# Editing a minibinder against a cyanobacterial S4 domain

The target is an RNA-binding S4 domain-containing protein from Cyanophyceae. Its binding site combines a helical face (E41, L44, L45, S48), a strand surface (E76, F78) and loops (G34, A35, Q37, E50, M74), setting hydrophobic patches among acidic side chains.

Target sequence: MTPQDNSEKILPKTVPDTSQDSSIKLDQFLKWAGAVQTGGEAKLLIQSGEVKVNGKMETRRGRKLLEGDRISVMGERFIVKLAELKSET

Starting binder: SEEEVKRRNEALFKIKARWLLRAGEISARVYEELIRAIERHSGERELRRFLRGVLRDLEEIYRRLRSPRDRRGVEKLIRYVRRALREAAQ

Backbone model:
């Protein structure tokens, strides 16, 4: 058993974004990952050319991300893991 | 405009500093010093003067630091500011 059981935590606001179409927008991902605090900061970061998706610079804040997409932000790397936002199967 | 570019750079430097803190590359105390150093120059409207002033203050912070981790983290922000200054020299 992994250290994180799936029922003990309250996850009130993580489900709606991932259940709709199995994607998340780039600006929302940056907020959820903690890279920025607000949508305005996300927009600034993306439009300034500091973000790459799968190795390509992305300037559209509404870029849809899929499971496994690679995000580079100011030289740091993330992997999109939509399944980690789900608490039920 | 030059002032708009300056405001964008200021915001990006603050975001970079917050990133370093969240990644554990600098302490909270150093993070607060970096933010204050950037904000000291918020009133400067000329891009190059802003960048040079921030850079000078960051280099002074770096010189005073003893923690190798904090020094490496601050150096990353310094390099980021230096790149912005090189781009502004066009």

The 90-residue binder meets the site mainly through helix 1, with a contribution from helix 4. All structures and binding outcomes here are computed, not measured. Each round edits the running best, initially the starting design.

## Round 1: E87→R

Binder E87, in helix 4, has no lasting contact with the target. How would you rate E87→R?

Result: Neutral for predicted binding, so it is set aside. R87 forms a salt bridge with target E50, but an exposed ion pair may add little when water competes for both charges.

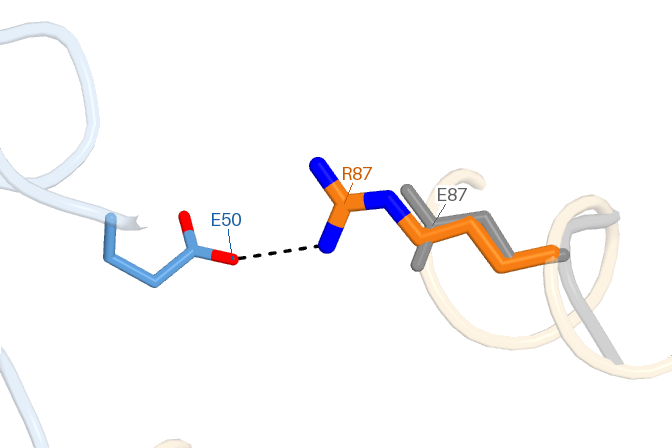
E87→R near target E50, with the old binder laid onto the new pose; close-ups show old side chains gray, new ones orange and target residues blue. Throughout, dashed lines are the polar contacts of just the one model drawn; the text follows the consensus of the predictions, so the two can differ.

## Round 2: R8→F + E25→Y

Binder R8, in helix 1, rests against target L44, while loop residue E25 lies near the like-charged target E76. Would these edits change binding?

Result: Yes, it is predicted to weaken, and the pair is dropped. The variant has no reliable placement on the target, so contacts cannot show which aromatic ring is responsible.

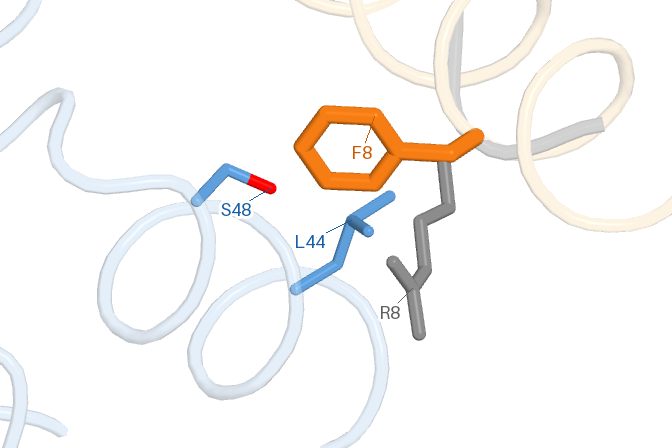
R8→F near target L44 and S48, with the variant laid onto the earlier pose.

## Round 3: R22→Y + Y80→N

Binder R22, in helix 1, touches target G34 and hydrogen-bonds to its backbone. Binder Y80, in helix 4, lies against target E50 and hydrogen-bonds to it. What is the likely effect of editing both?

Result: A predicted loss, and neither edit stays. The pose is uncertain. Asparagine may be too small to replace the ring at 80, though the edit at 22 could also contribute.

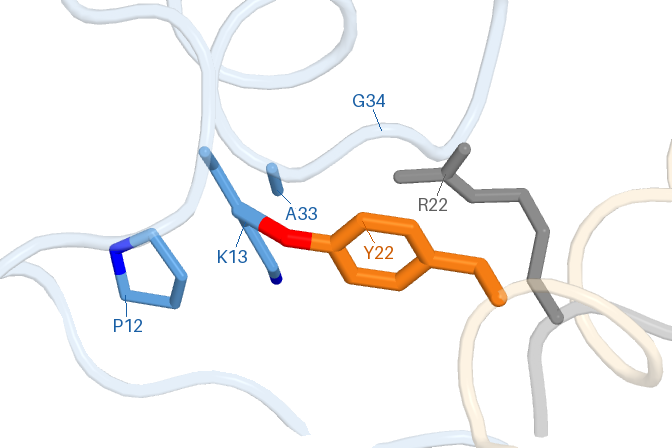
R22→Y with target P12, K13, A33 and G34.

## Round 4: I15→R + W19→N

In helix 1, binder I15 contacts target E41 and M74, and binder W19 covers target A35, E76 and F78. How does this variant compare with the running best?

Result: It is predicted to bind far worse and is discarded. No dependable pose emerges. Putting a charge at 15 while shrinking 19 plausibly disrupts the middle of the interface.

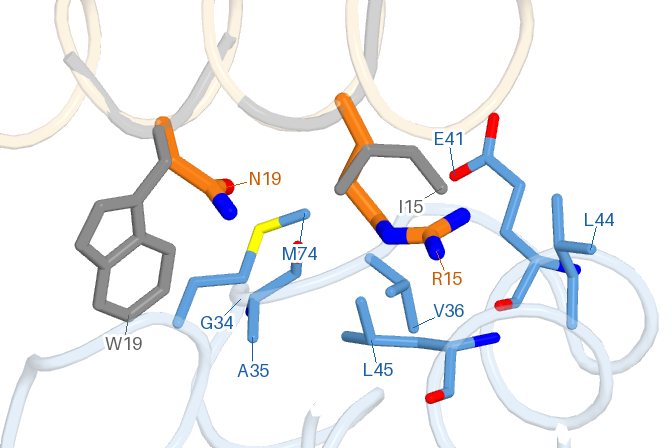
I15→R + W19→N laid onto the earlier pose, with target G34, A35, V36, E41, L44, L45 and M74.

## Round 5: L12→S + W19→K

Binder L12, in helix 1, nestles against target L44, L45 and S48, and W19 spans target A35, E76 and F78. Before this pair goes on an order sheet, does it hurt binding?

Result: Yes, predicted binding suffers badly, so it is dropped. The placement is unresolved. Serine probably cannot cover the target's leucines, but its effect is inseparable from that of K19.

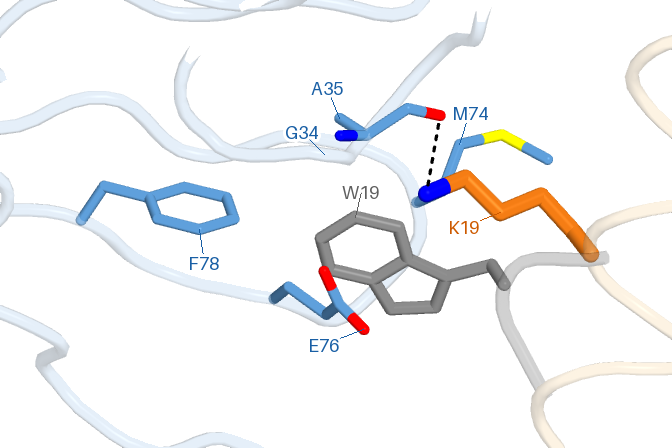
W19→K with target G34, A35, M74, E76 and F78.

## Round 6: E25→I + Y80→F

Binder E25 sits near target E76, and Y80 meets target E50 through packing and a hydrogen bond. Do these edits damage binding?

Result: They don't; predicted binding is stable, and the running best stands. I25 makes no steady contact, and F80 still leans on E50 without the hydrogen bond. The ring may matter more than its hydroxyl, unless removing the repulsion at 25 masks a cost.

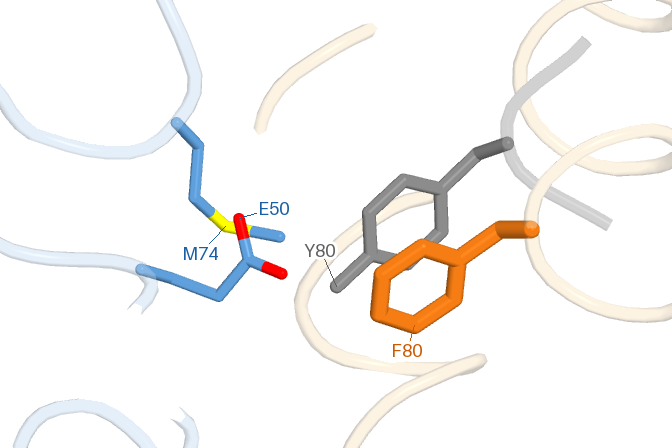
Y80→F with target E50 and M74.

## Round 7: L12→Y + R22→Y

Binder L12 fits against target L44, L45 and S48, while R22 holds the backbone of target G34. How would you rate tyrosine at both positions?

Result: Harmful, by prediction, and the pair is left behind. The pose is again doubtful. Y12 may crowd the leucine patch, but Y22 also appears in round 3's loss, so blame remains open.

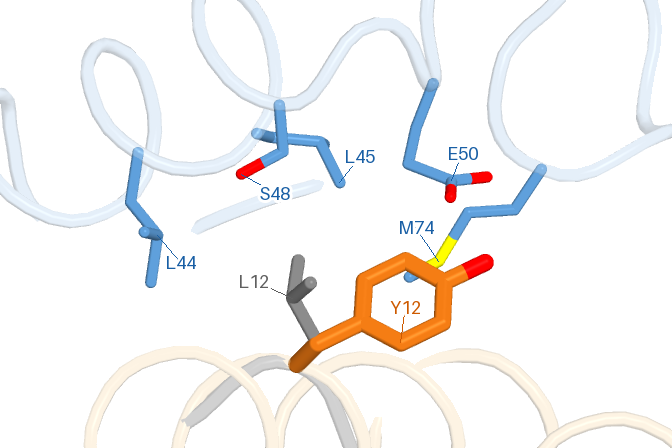
L12→Y laid onto the earlier pose, with target L44, L45, S48, E50 and M74.

## Round 8: W19→R

Binder W19 lies across target A35, E76 and F78. Would arginine here leave the binder binding any differently?

Result: Yes, more strongly in the prediction, and this becomes the running best. R19 retains contact with target A35, forms a salt bridge with E76 and hydrogen-bonds to the G34 backbone. Binder R22 lets go of G34, while I15 gains target L45. Arginine likely suits the spot because its long stem packs while its tip reaches polar partners.

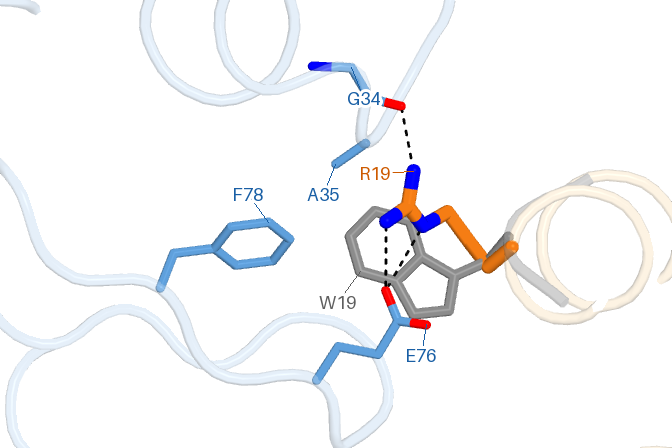
W19→R with target G34, A35, E76 and F78.

## Round 9: K16→M + R18→Q

In helix 1, binder K16 lies along target M74 and hydrogen-bonds to its backbone. Binder R18 touches target Q37 and pairs with E41. What is the likely effect of these edits?

Result: A large predicted loss, so neither is kept. M16 retains only the packing, Q18 merely grazes Q37 and E41, and binder R19 loses its bond to target G34. Removing both charged tips probably loosens the helix's polar anchoring.

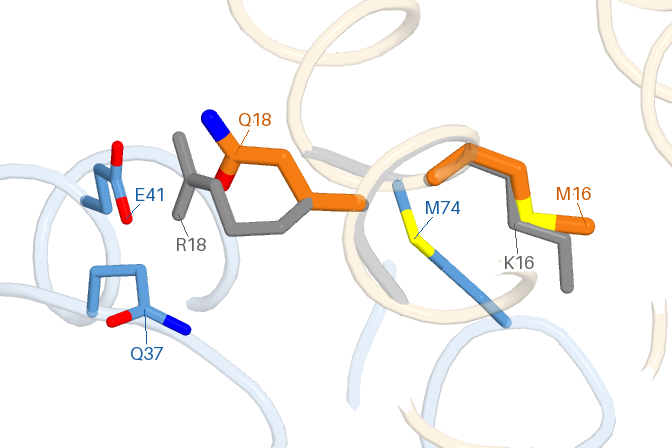
K16→M + R18→Q with target Q37, E41 and M74, the old binder laid onto the new pose.

## Round 10: R18→K

Binder R18 contacts target Q37 and forms a salt bridge with E41. Following R18→K, how does the binder compare?

Result: It is predicted to bind worse, so arginine stays. K18 keeps the salt bridge and hydrogen-bonds to Q37, but loses the packing there. Binder R19 shifts its backbone bond from target G34 to V73. Charge alone seems insufficient; arginine's broad, flat tip may fit better.

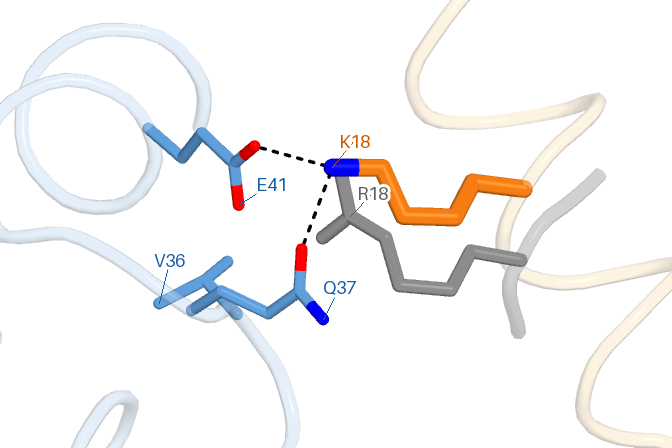
R18→K with target V36, Q37 and E41.

## Round 11: R18→K + Y80→M

Binder R18 engages target Q37 and E41. Y80 hydrogen-bonds to target E50 and now rests against both E50 and M74. Would ordering this pair cost binding?

Result: Yes, predicted binding falls sharply, and the pair is discarded. No trustworthy pose is found. The drop exceeds that of R18→K alone, suggesting that flexible methionine replaces the ring poorly.

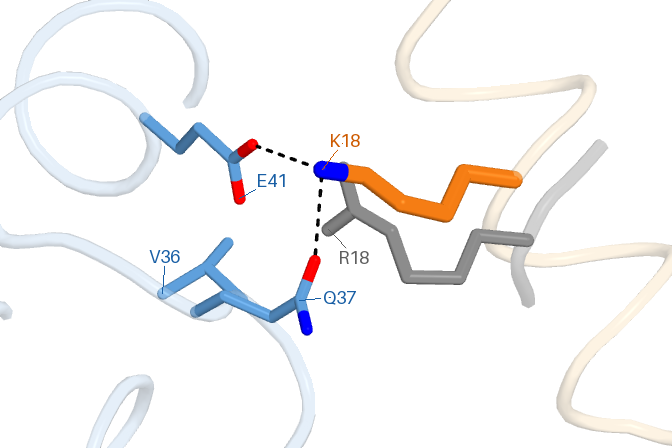
R18→K with target V36, Q37 and E41.

## Round 12: R8→Y + I15→H

Binder R8 touches target L44, and I15 sits among target E41, L45 and M74. Do these edits damage binding?

Result: They do, severely in the prediction, and both are dropped. The binder's position is uncertain. Polar histidine may suit L45 and M74 poorly, although a ring at 8 also accompanies round 2's loss.

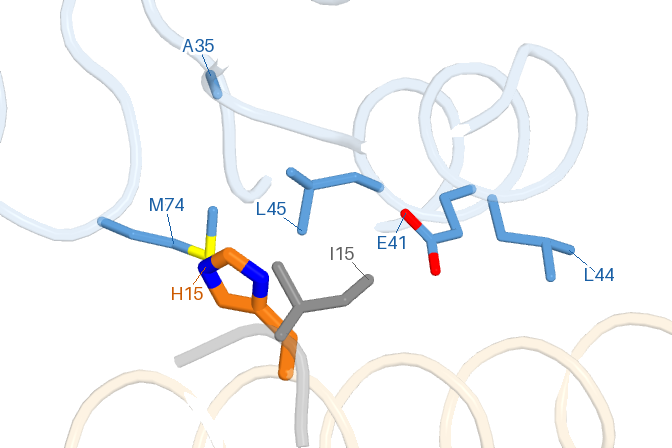
I15→H with target A35, E41, L44, L45 and M74.

## Round 13: R22→K + E75→G

In the running best, neither binder R22 nor binder E75, in helix 4, keeps steady contact with the target. How would you rate this pair?

Result: Beneficial for predicted binding, and both edits carry forward. Neither K22 nor G75 makes a lasting contact either, so the contacts don't explain the gain, and neither edit can take sole credit.

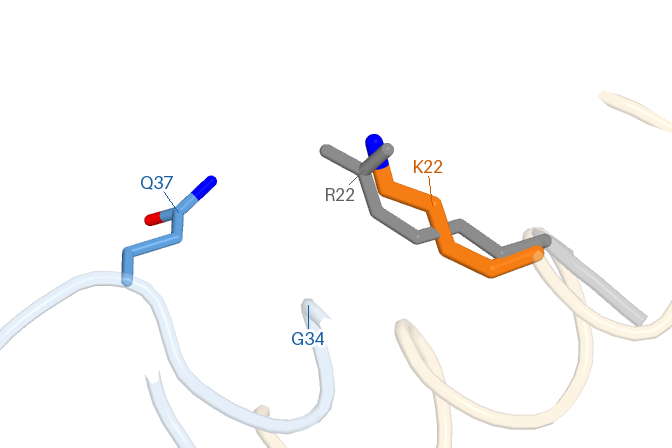
R22→K with target G34 and Q37.

## Round 14: K16→Y

Binder K16 packs against target M74 and hydrogen-bonds to its backbone. Would tyrosine make a difference?

Result: Yes, binding is predicted to weaken, so lysine stays. Y16 touches M74 without the hydrogen bond. Binder L12 trades target M74 for S48, and R19 gains V73 but loses its G34 bond. As with M16, packing alone seems a poor substitute for lysine's backbone bond.

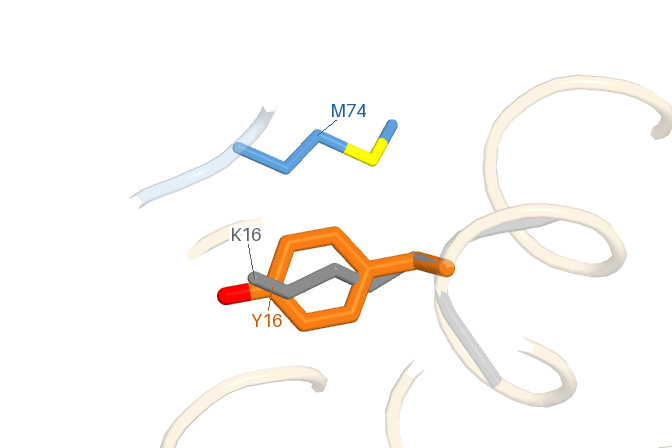
K16→Y with target M74, the old binder laid onto the new pose.

## Round 15: R19→F + A23→R

Binder R19 touches target A35 and E76, with a salt bridge to E76 and a hydrogen bond to the G34 backbone. Binder A23, a helical turn along, only brushes E76. What is the likely effect?

Result: A predicted gain, giving a new running best. F19 settles against target G34, A35, V73, M74, E76 and F78, while R23 takes over the E76 salt bridge. Binder R18 gains a bond to the target A35 backbone, L12 trades M74 for L45 and S48, and I15 loses L45. The pair plausibly divides the work between a ring for packing and an arginine for charge, though neither edit is tested alone.

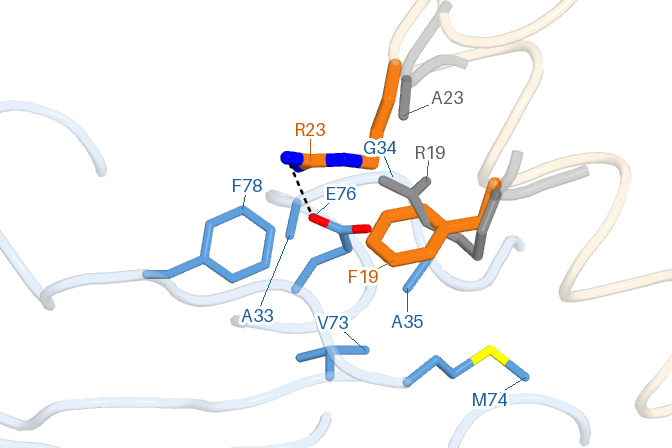
R19→F + A23→R with target A33, G34, A35, V73, M74, E76 and F78.

## Round 16: L20→Y

Binder L20, in helix 1, has no regular target contact. Following L20→Y, how does the binder compare?

Result: It is predicted to bind worse, and leucine remains. Y20 only skims target M74. Binder K16 and R18 lose their bonds to the target backbone, and F19 loses target V73. The larger ring may nudge the helix out of place.

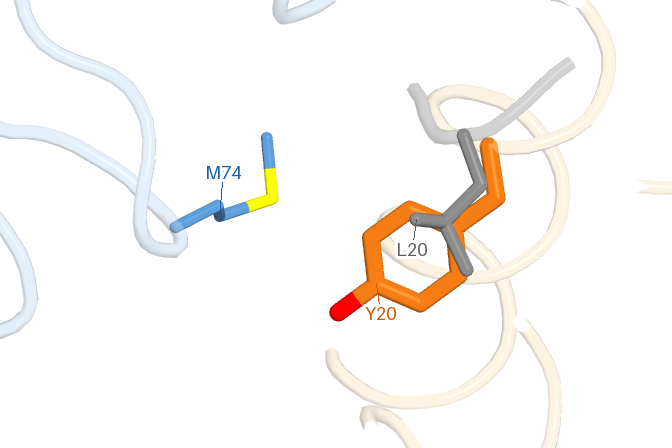
L20→Y with target M74.

## Round 17: Y80→L

Binder Y80 lies against target E50 and M74 and hydrogen-bonds to E50. Before anyone orders Y80→L, does it hurt?

Result: Yes, predicted binding suffers greatly, so tyrosine stays. L80 scarcely reaches E50, binder R18 loses its bond to target A35, and F19 loses target V73. Together with the F, N and M variants, this suggests that position 80 needs an aromatic ring's reach and shape.

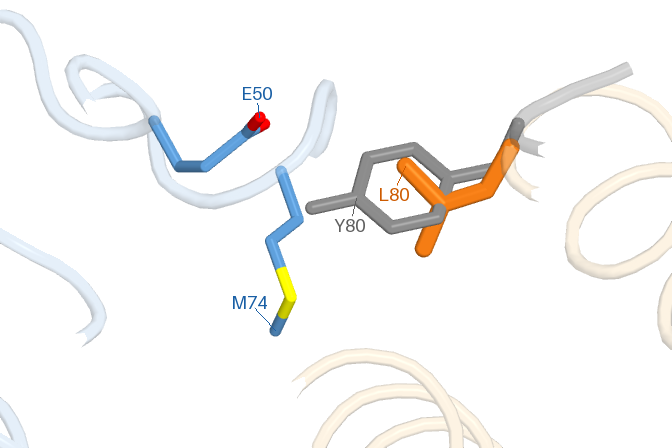
Y80→L with target E50 and M74.

## Round 18: R23→E

Binder R23 rests on target E76 and forms a salt bridge with it. Does R23→E damage binding?

Result: It does; the predicted loss is large, and arginine is retained. E23 still touches E76, now with matching charge. Binder R18 loses its hydrogen bonds to target A35 and Q37, and F19 loses G34. Repulsion likely unsettles this stretch of the helix.

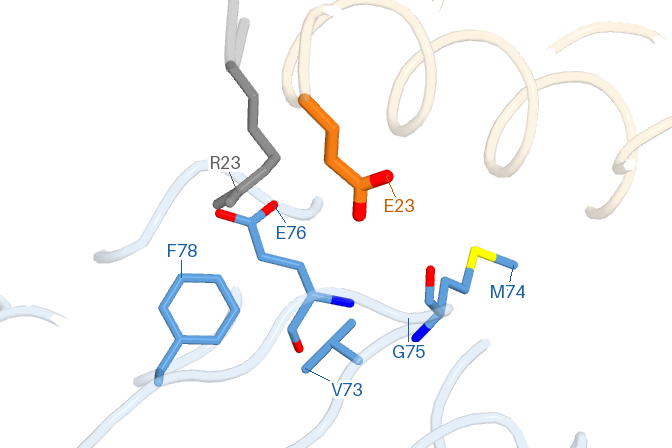
R23→E with target V73, M74, G75, E76 and F78.

## Round 19: A11→E + E87→R

Binder A11, in helix 1, lightly touches target L44, while E87 has no steady partner. How would you rate this pair?

Result: Neutral for predicted binding, so it is not adopted. E11 packs against L44 but approaches the like-charged target E41, effects that may cancel. R87 finds no lasting contact, and binder R18 loses its bond to target A35.

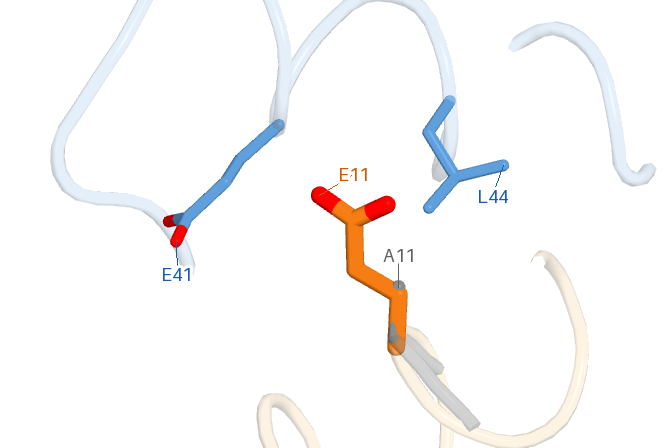
A11→E with target E41 and L44.

## What this target wants from a binder

The best design comes from round 15 and differs from the start by W19→F + R22→K + A23→R + E75→G. It is predicted to bind far better than the starting design, with a confidently modelled interface.

Final binder: SEEEVKRRNEALFKIKARFLLKRGEISARVYEELIRAIERHSGERELRRFLRGVLRDLEEIYRRLRSPRDRRGVGKLIRYVRRALREAAQ

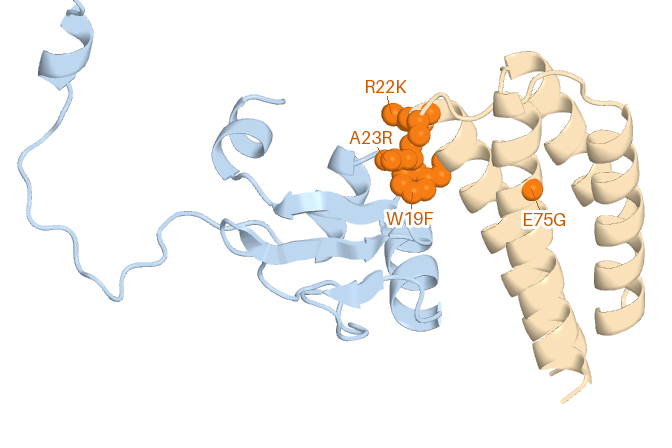
The whole final complex, with the target pale blue, the binder pale orange and side chains that differ from the start as orange spheres.

The predictions favor a hydrophobic stripe along binder helix 1: L12 against target L44, L45 and S48, I15 against E41 and M74, and F19 across the patch containing A35, V73, M74 and F78. The evidence for these three comes from paired edits, and arginine also serves at 19.

Around that stripe, they favor long, positive side chains: binder K16 for the target M74 backbone, R18 for Q37 and E41, and R23 for E76. Helix 4 needs an aromatic ring at 80, beside target E50 and M74. In the final model, binder R83 also pairs with target E50, binder K76 with target E76, and binder K22 touches target G34, though these contacts are not tested individually.

The predictions argue against an acid at binder position 23, a nonaromatic residue at 80, replacing K16 or R18, and tyrosine at 20. With less certainty, they also disfavor small or bulky replacements at 12, polar ones at 15, and rings at 8 or 22.